Side-chain swaps in a minibinder against a Methanomicrobiales protein adenylyltransferase

A tryptophan on a helix is the most distinctive residue of the site considered here, on a protein adenylyltransferase from Methanomicrobiales. Around it lie aliphatic side chains, a loop glycine and several charged residues. All structures and effects on binding described below are computed rather than measured.

Target sequence: MNSNCHSERADDNKQINRDKTKLQRIVAALNKNYPFFEQKYNIKEISIIGLYARGEQTKESDLDIMVDFKEPIGWEVVDLRDDLEKLLGIKVDLVLKSGVMQRKRLYSGILEDAVYVKA

Starting binder, 71 residues: MSEYEKELKRIFSKYGPEAPEFFDFLTAGPAETREDVKEYIRIHKFFKEKGASPEEIKRMKELYKKIRKEQ

Modelled complex:
């Protein structure tokens, strides 16, 4: 058992809890509304990536959401981004997983940090 | 050219000379990259800034969907 975690936990836990609390609320909201997004946009998968996934966001940070679709989508991504912003109250930057996977080598860190919304 | 493509081009032509390149982008295929998403957002904003009503934007999107299904 590693007791080193306990020596850091007071200050780190407060910092981590504030950062993870916002992430947890975002994930909960997306999970609650997952059927809506799946039905309207044929969503296969939603995850949080980038600064929010790492707890490194500032108040100016856009929320990076990575999505994958059961079927190809086009202009509808604007509506998807708008619906996400309305739900979450945060400016959203959409990332398409299909594009990430085409350049997997460049995006390996993003894929490792991804926090998936449970379907 | 399909009737949906003709109608969408007709609507687009009301908003100026930039619209043909937007039509070409929209009909070239589905979104794949972050840059594609940004371009869709830019096009949507363009029509709003040029005074397209919410109803006309909805009509353009409906025509777009029909064109995509023909592809």

In the starting model, binder residues Phe12, Leu26, Tyr40, Phe47, Met60, Lys61 and Tyr64, drawn from four helices, surround target Trp75. The binder loop at positions 30 to 32 meets target Pro72, Ile73, Gly99 and Gln102, and binder Arg34 pairs with target Asp64 and Asp93. Each variant carries one swap in the binder and is compared with the running best, initially the starting design.

Upon the F47W swap, the complex is predicted to form far less readily. Phe47, in binder helix 3, rests against target Trp75, whereas the variant cannot be placed reliably on the target. The larger indole may not fit in the space beside Trp75. Phe47 is kept.

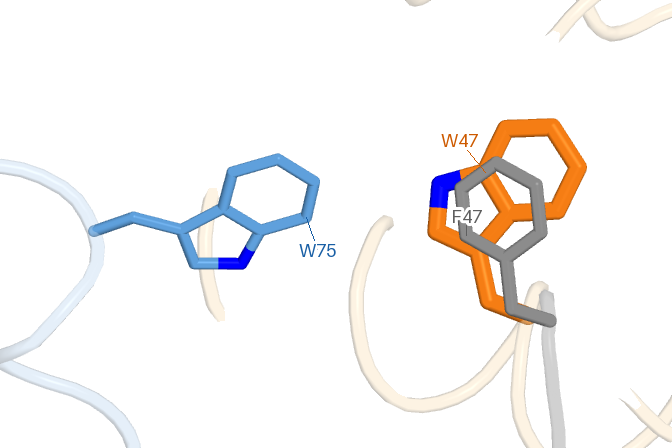
F47W beside target Trp75, with the old side chain in gray, the new one in orange and the target in blue. These views use one predicted model apiece and draw its polar contacts as dashes; the discussion ignores those that don't recur across predictions.

V37M, compared with the running best, is predicted to reduce affinity. Val37 in binder helix 3 contacts target Val77 and Leu96. Methionine keeps both and reaches target Leu94, while binder Ile43 gains contact with target Trp75. The added contacts do not explain the loss, although a long, flexible side chain may be costlier to hold in place than a compact one. Val37 stays.

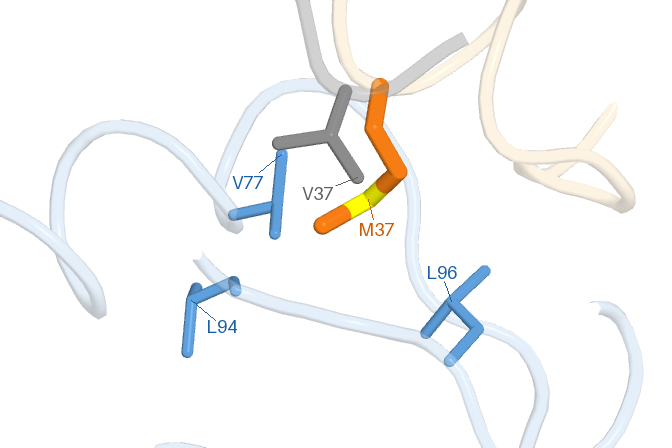
V37M with target Val77, Leu94 and Leu96.

Swapped into the running best, Y64E severely impairs modelled binding and is discarded. Tyr64 in binder helix 4 lies over target Gly74 and Trp75 and hydrogen-bonds to the Trp75 backbone. With glutamate, no dependable binding arrangement emerges. A carboxylate probably cannot replace the ring's flat surface, and it may be repelled by target Glu76.

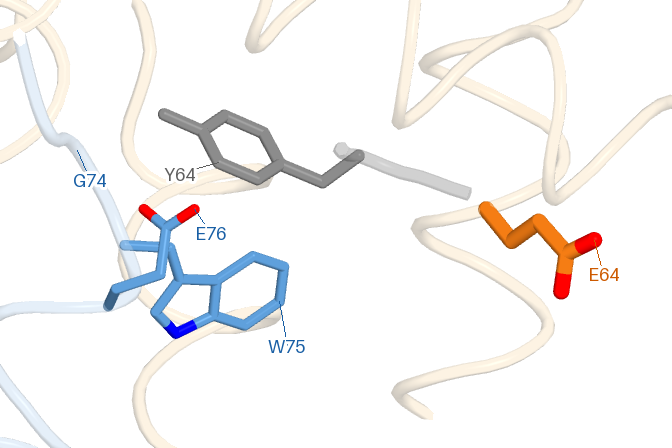
Y64E, with the variant laid onto the earlier pose, near target Gly74, Trp75 and Glu76.

For the H44Y variant, the interface is predicted to bind worse. His44 in binder helix 3 touches target Val78, and so does tyrosine, so the contacts leave the result unexplained. The larger ring may be harder to accommodate. The swap is dropped.

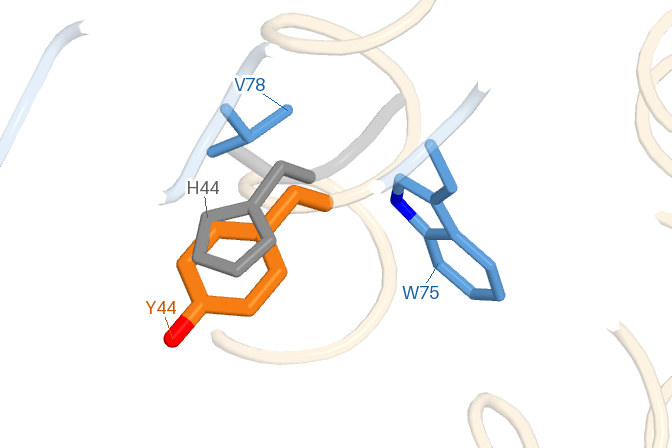
H44Y with target Trp75 and Val78.

The computed consequence of I43V for complex formation is essentially no difference. Ile43 in binder helix 3 only grazes target Trp75, whereas valine settles against it. Both side chains are branched and nonpolar, and they appear interchangeable here. The running best retains Ile43.

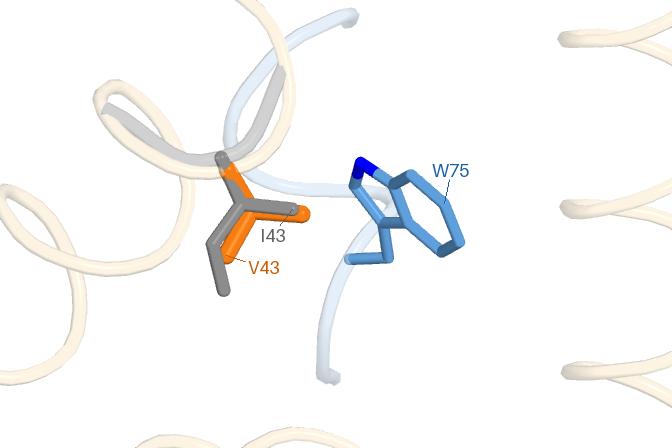
I43V beside target Trp75.

With K61R in place, the binder is predicted to outperform the running best, and the swap is carried forward. Like lysine, arginine at this helix 4 position lies along target Trp75 and forms a salt bridge with target Asp79. Elsewhere, binder Glu32 gains a backbone hydrogen bond to target Ser98, and binder Val37 reaches target Leu94. The flat guanidinium group may suit a site offering both an indole and a carboxylate, though the gain could also arise from those distant adjustments.

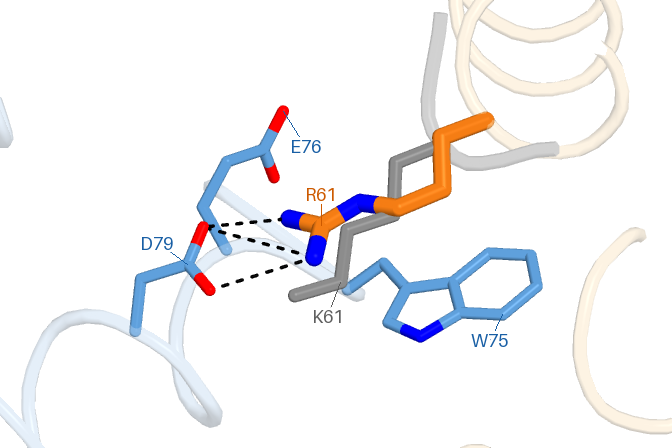
K61R with target Trp75, Glu76 and Asp79.

Upon the Y40Q swap, the modelled complex forms much less readily. Tyr40 in binder helix 3 spans target Gly74, Trp75 and Val77, and the glutamine variant has no well-defined position on the target. A polar amide is probably a poor cover for this largely nonpolar patch. Tyr40 is retained.

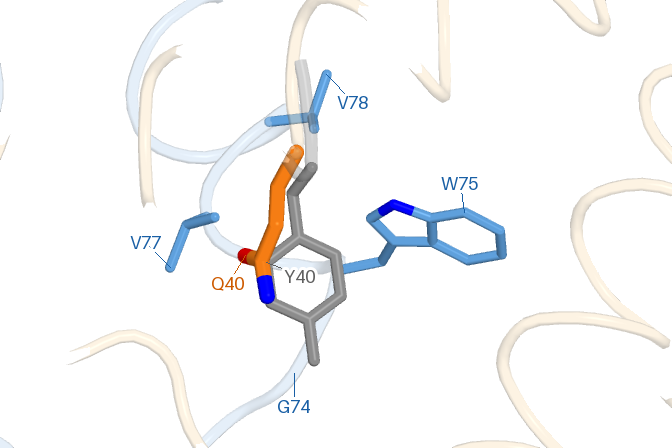
Y40Q with target Gly74, Trp75, Val77 and Val78.

M60V, relative to the running best, is predicted to reduce affinity sharply. Met60 in binder helix 4 makes only marginal contact with target Trp75 in this model. Valine packs against that ring, as binder Ile43 now does, and binder Lys65 gains a salt bridge with target Glu76. These contacts do not account for the loss. One possibility is that valine, shorter and less favorable in helices, weakens the binder's own fold. Met60 stays.

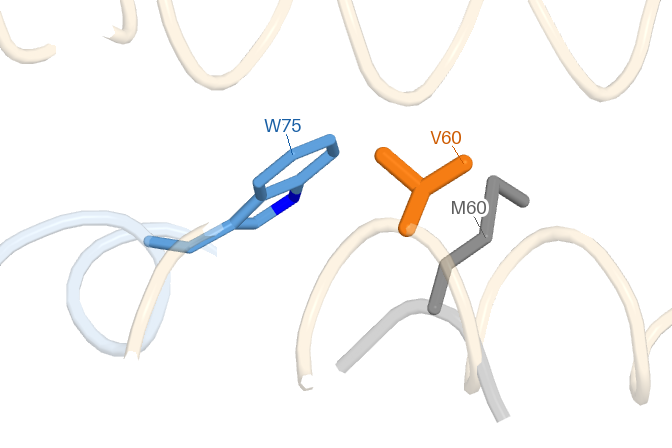
M60V beside target Trp75.

Introduced into the running best, I41V leaves predicted binding about the same. Either side chain at this position in binder helix 3 leans on target Arg81, suggesting that isoleucine's extra carbon adds little. Ile41 remains.

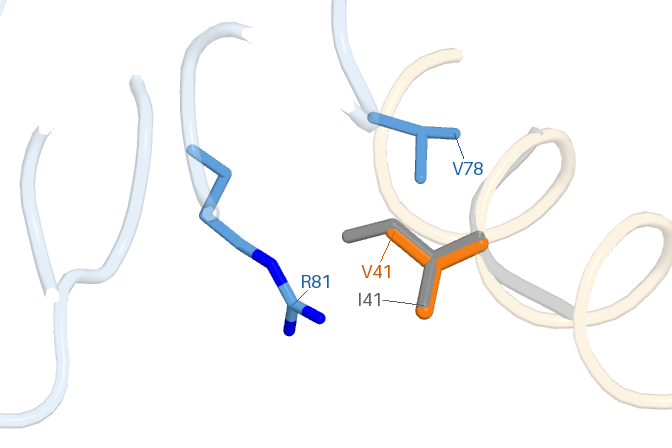
I41V with target Val78 and Arg81.

For the H44Q variant, the interface is predicted to bind better, and this design becomes the running best. Binder His44 by now hydrogen-bonds to target Trp75 as well as touching target Val78. Glutamine keeps the hydrogen bond and gives up the Val78 contact. Together with the tyrosine result, this suggests that a slim, flexible polar group fits here better than a ring.

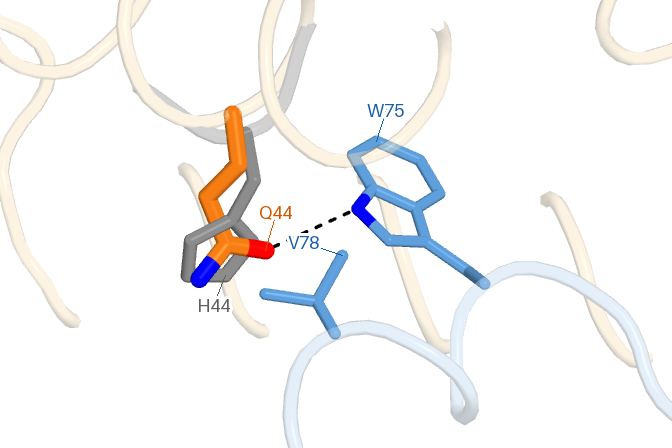
H44Q with target Trp75 and Val78.

When Y40Q is repeated, now alongside binder Gln44, its computed consequence for complex formation is a large loss. Binder Tyr40 still covers target Gly74, Trp75 and Val77, and its replacement again leaves the docking uncertain. The new glutamine one helical turn away evidently does not make up for the ring, so Tyr40 is kept.

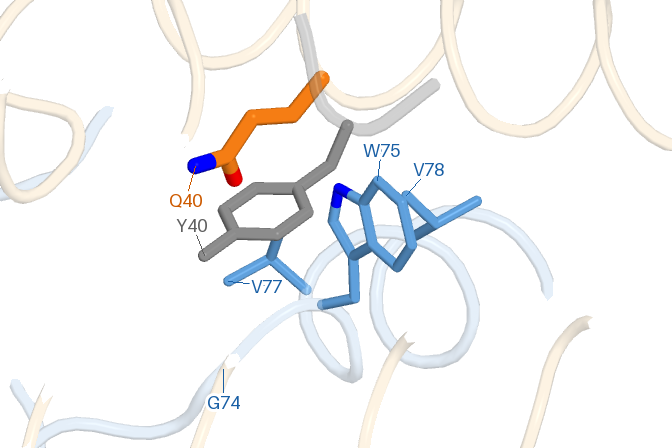
Y40Q in the Gln44 binder, with target Gly74, Trp75, Val77 and Val78.

With A31F in place, the binder is predicted to underperform the running best by a wide margin. Ala31, in the binder loop, shares a main-chain hydrogen bond with target Ile73, which phenylalanine exchanges for packing against target Gly74. Binder Pro30 loses target Pro72, and binder Glu32 loses its bond to target Ser98. New contacts from binder Gln44 to target Val78 and from binder Lys65 to target Glu76 do not compensate. The bulky ring may push the loop out of position, and the swap is dropped.

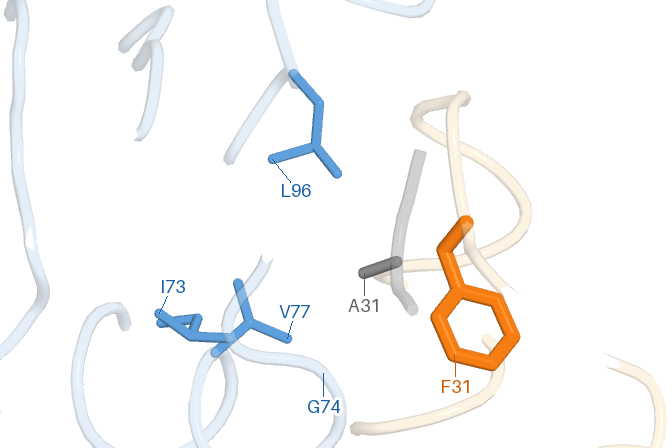
A31F with target Ile73, Gly74, Val77 and Leu96.

Swapped into the running best, F12A greatly impairs predicted binding. Phe12 in binder helix 1 only brushes target Trp75, yet the alanine variant yields no trustworthy complex. So light a contact hardly explains the result, and the ring may instead support the helices that surround the tryptophan. Phe12 stays.

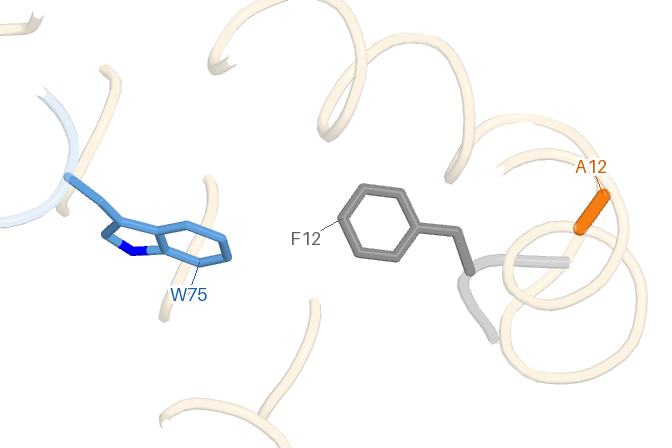
F12A, with the variant laid onto the earlier pose, near target Trp75.

For the A31P variant, the modelled interface binds better, and the swap joins the running best. Proline has no amide hydrogen to donate, and the main-chain bond to target Ile73 gives way to packing against target Gly74, Val77 and Leu96. Binder Arg34 adds packing against target Asp93, binder Lys38 forms a salt bridge with that aspartate, and binder Ile41 reaches target Val78. The loop's contacts with target Pro72 and Ser98 disappear, as they do with phenylalanine, so their loss does not separate the two outcomes. More likely, proline's compact ring fits the nonpolar patch and steadies the loop.

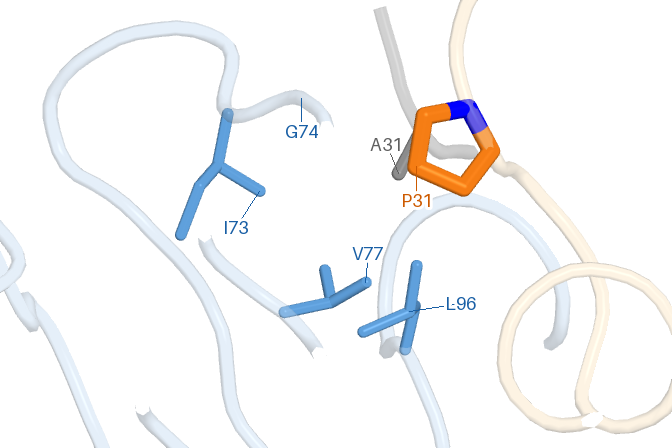
A31P with target Ile73, Gly74, Val77 and Leu96.

Upon Y64E in this newer background, the complex is expected to form far less readily. Binder Tyr64 lies against target Gly74 and Trp75, whereas glutamate finds no stable partner and the binder shifts on the target. Binder Pro31, Lys38 and Gln44 lose their contacts with target Gly74, Asp93 and Trp75, respectively. Because the tyrosine no longer shows its earlier hydrogen bond, its value probably lies mainly in ring packing. Tyr64 is kept.

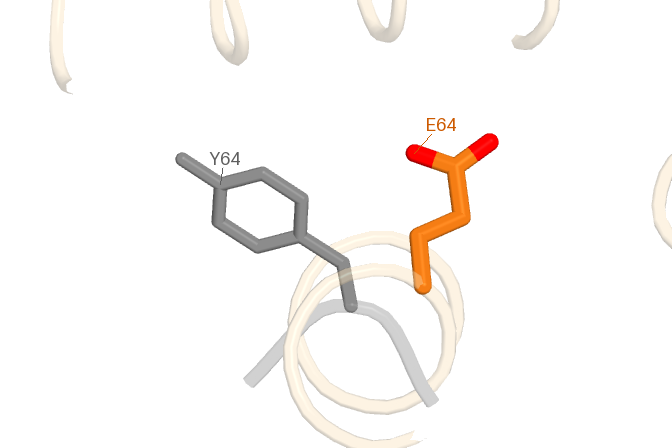
Y64E, with the old binder laid onto the new pose and no target residue drawn.

Y40I, compared with the running best, is predicted to reduce affinity and is not adopted. Isoleucine preserves the contacts of binder Tyr40 with target Trp75 and Val77. Binder Phe12 and Gln44 also gain packing against Trp75, and binder Pro30 regains target Pro72, so the contacts alone do not explain the decline. The loss is milder than with glutamine, suggesting that nonpolar character supplies part of what this position needs and a broad ring supplies more.

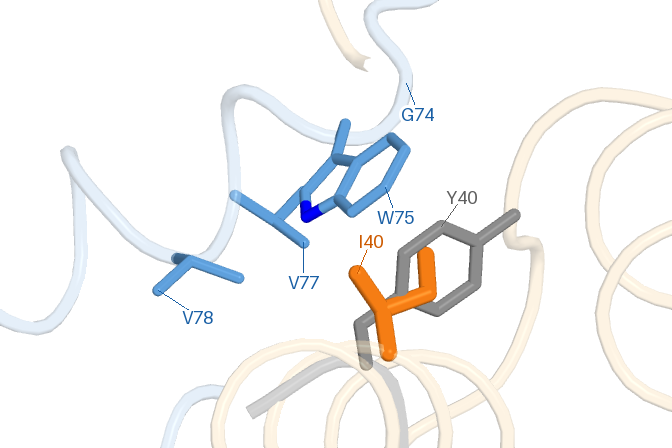
Y40I with target Gly74, Trp75, Val77 and Val78.

Placed in the running best, E32F strongly impairs computed binding. Glu32 in the binder loop makes only glancing contact with target Leu96, Gly99 and Gln102. The variant forms backbone hydrogen bonds to target Ser98 and Gly99, which do not explain a loss. The phenyl ring may be left exposed where a charged side chain is well solvated. Glu32 remains.

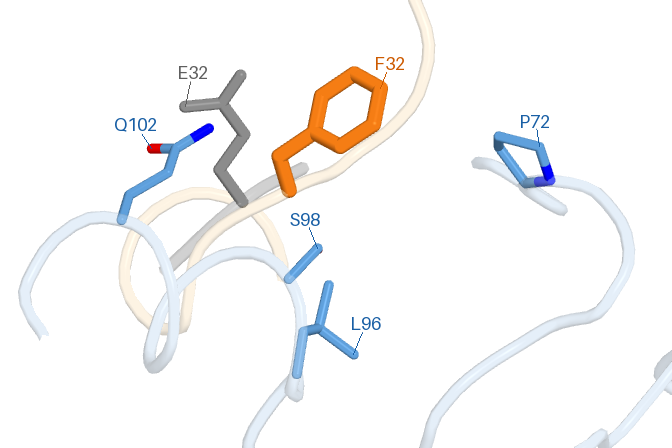
E32F with target Pro72, Leu96, Ser98 and Gln102.

For the R61K variant, which restores the starting residue, the interface is predicted to bind about as well as before. Lysine keeps the packing against target Trp75 and the salt bridge with target Asp79, while binder Phe12 gains contact with Trp75 and binder Gln44 with target Val78. Arginine's earlier advantage therefore seems to depend on the surrounding sequence. The running best retains Arg61.

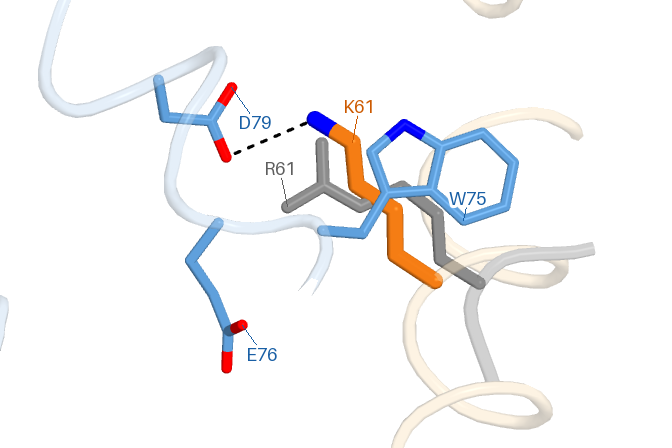
R61K with target Trp75, Glu76 and Asp79.

The predicted consequence of R34Y for complex formation is a large loss. Arg34 in binder helix 3 forms salt bridges with target Asp64 and Asp93 and lies against target Asp93 and Val95. Tyrosine keeps only the packing against Asp93, although the binder loop recovers its contacts with target Pro72 and Ser98. A neutral ring presumably cannot replace a positive charge beside these carboxylates. Arg34 stays.

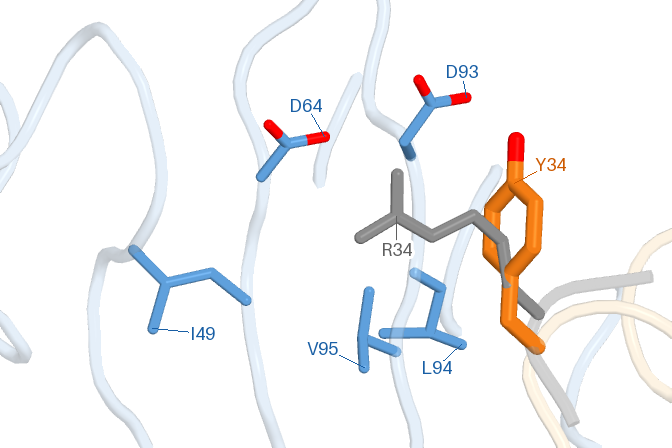
R34Y with target Ile49, Asp64, Asp93, Leu94 and Val95.

The best design overall carries A31P, H44Q and K61R. It is predicted to bind far better than the starting design, and its interface is modelled with confidence.

Final binder: MSEYEKELKRIFSKYGPEAPEFFDFLTAGPPETREDVKEYIRIQKFFKEKGASPEEIKRMRELYKKIRKEQ

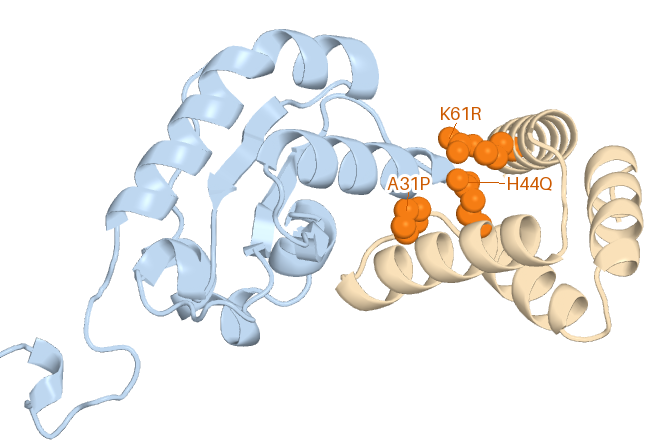
The whole final complex, with the target in pale blue, the binder in pale orange and the side chains changed by A31P, H44Q and K61R as orange spheres.

Taken together, the predictions favor a binder that encloses target Trp75, with tyrosine rings at binder positions 40 and 64 and a slim hydrogen-bonding glutamine at 44. They also favor keeping binder Phe12, Phe47 and Met60, perhaps partly to support the fold. The patch around target Val77 and Leu96 is best served by compact nonpolar residues, binder Pro31 and Val37. The target's aspartates call for positive charge, with binder Arg34 facing Asp64 and Asp93, and arginine or lysine at binder position 61 facing Asp79. Binder positions 41 and 43 accept isoleucine or valine. The predictions disfavor bulkier replacements at binder positions 37, 44 and 47, phenylalanine at 31 or 32, smaller residues at 12 and 60, loss of the charge at 34, and removal of the ring at 40 or 64.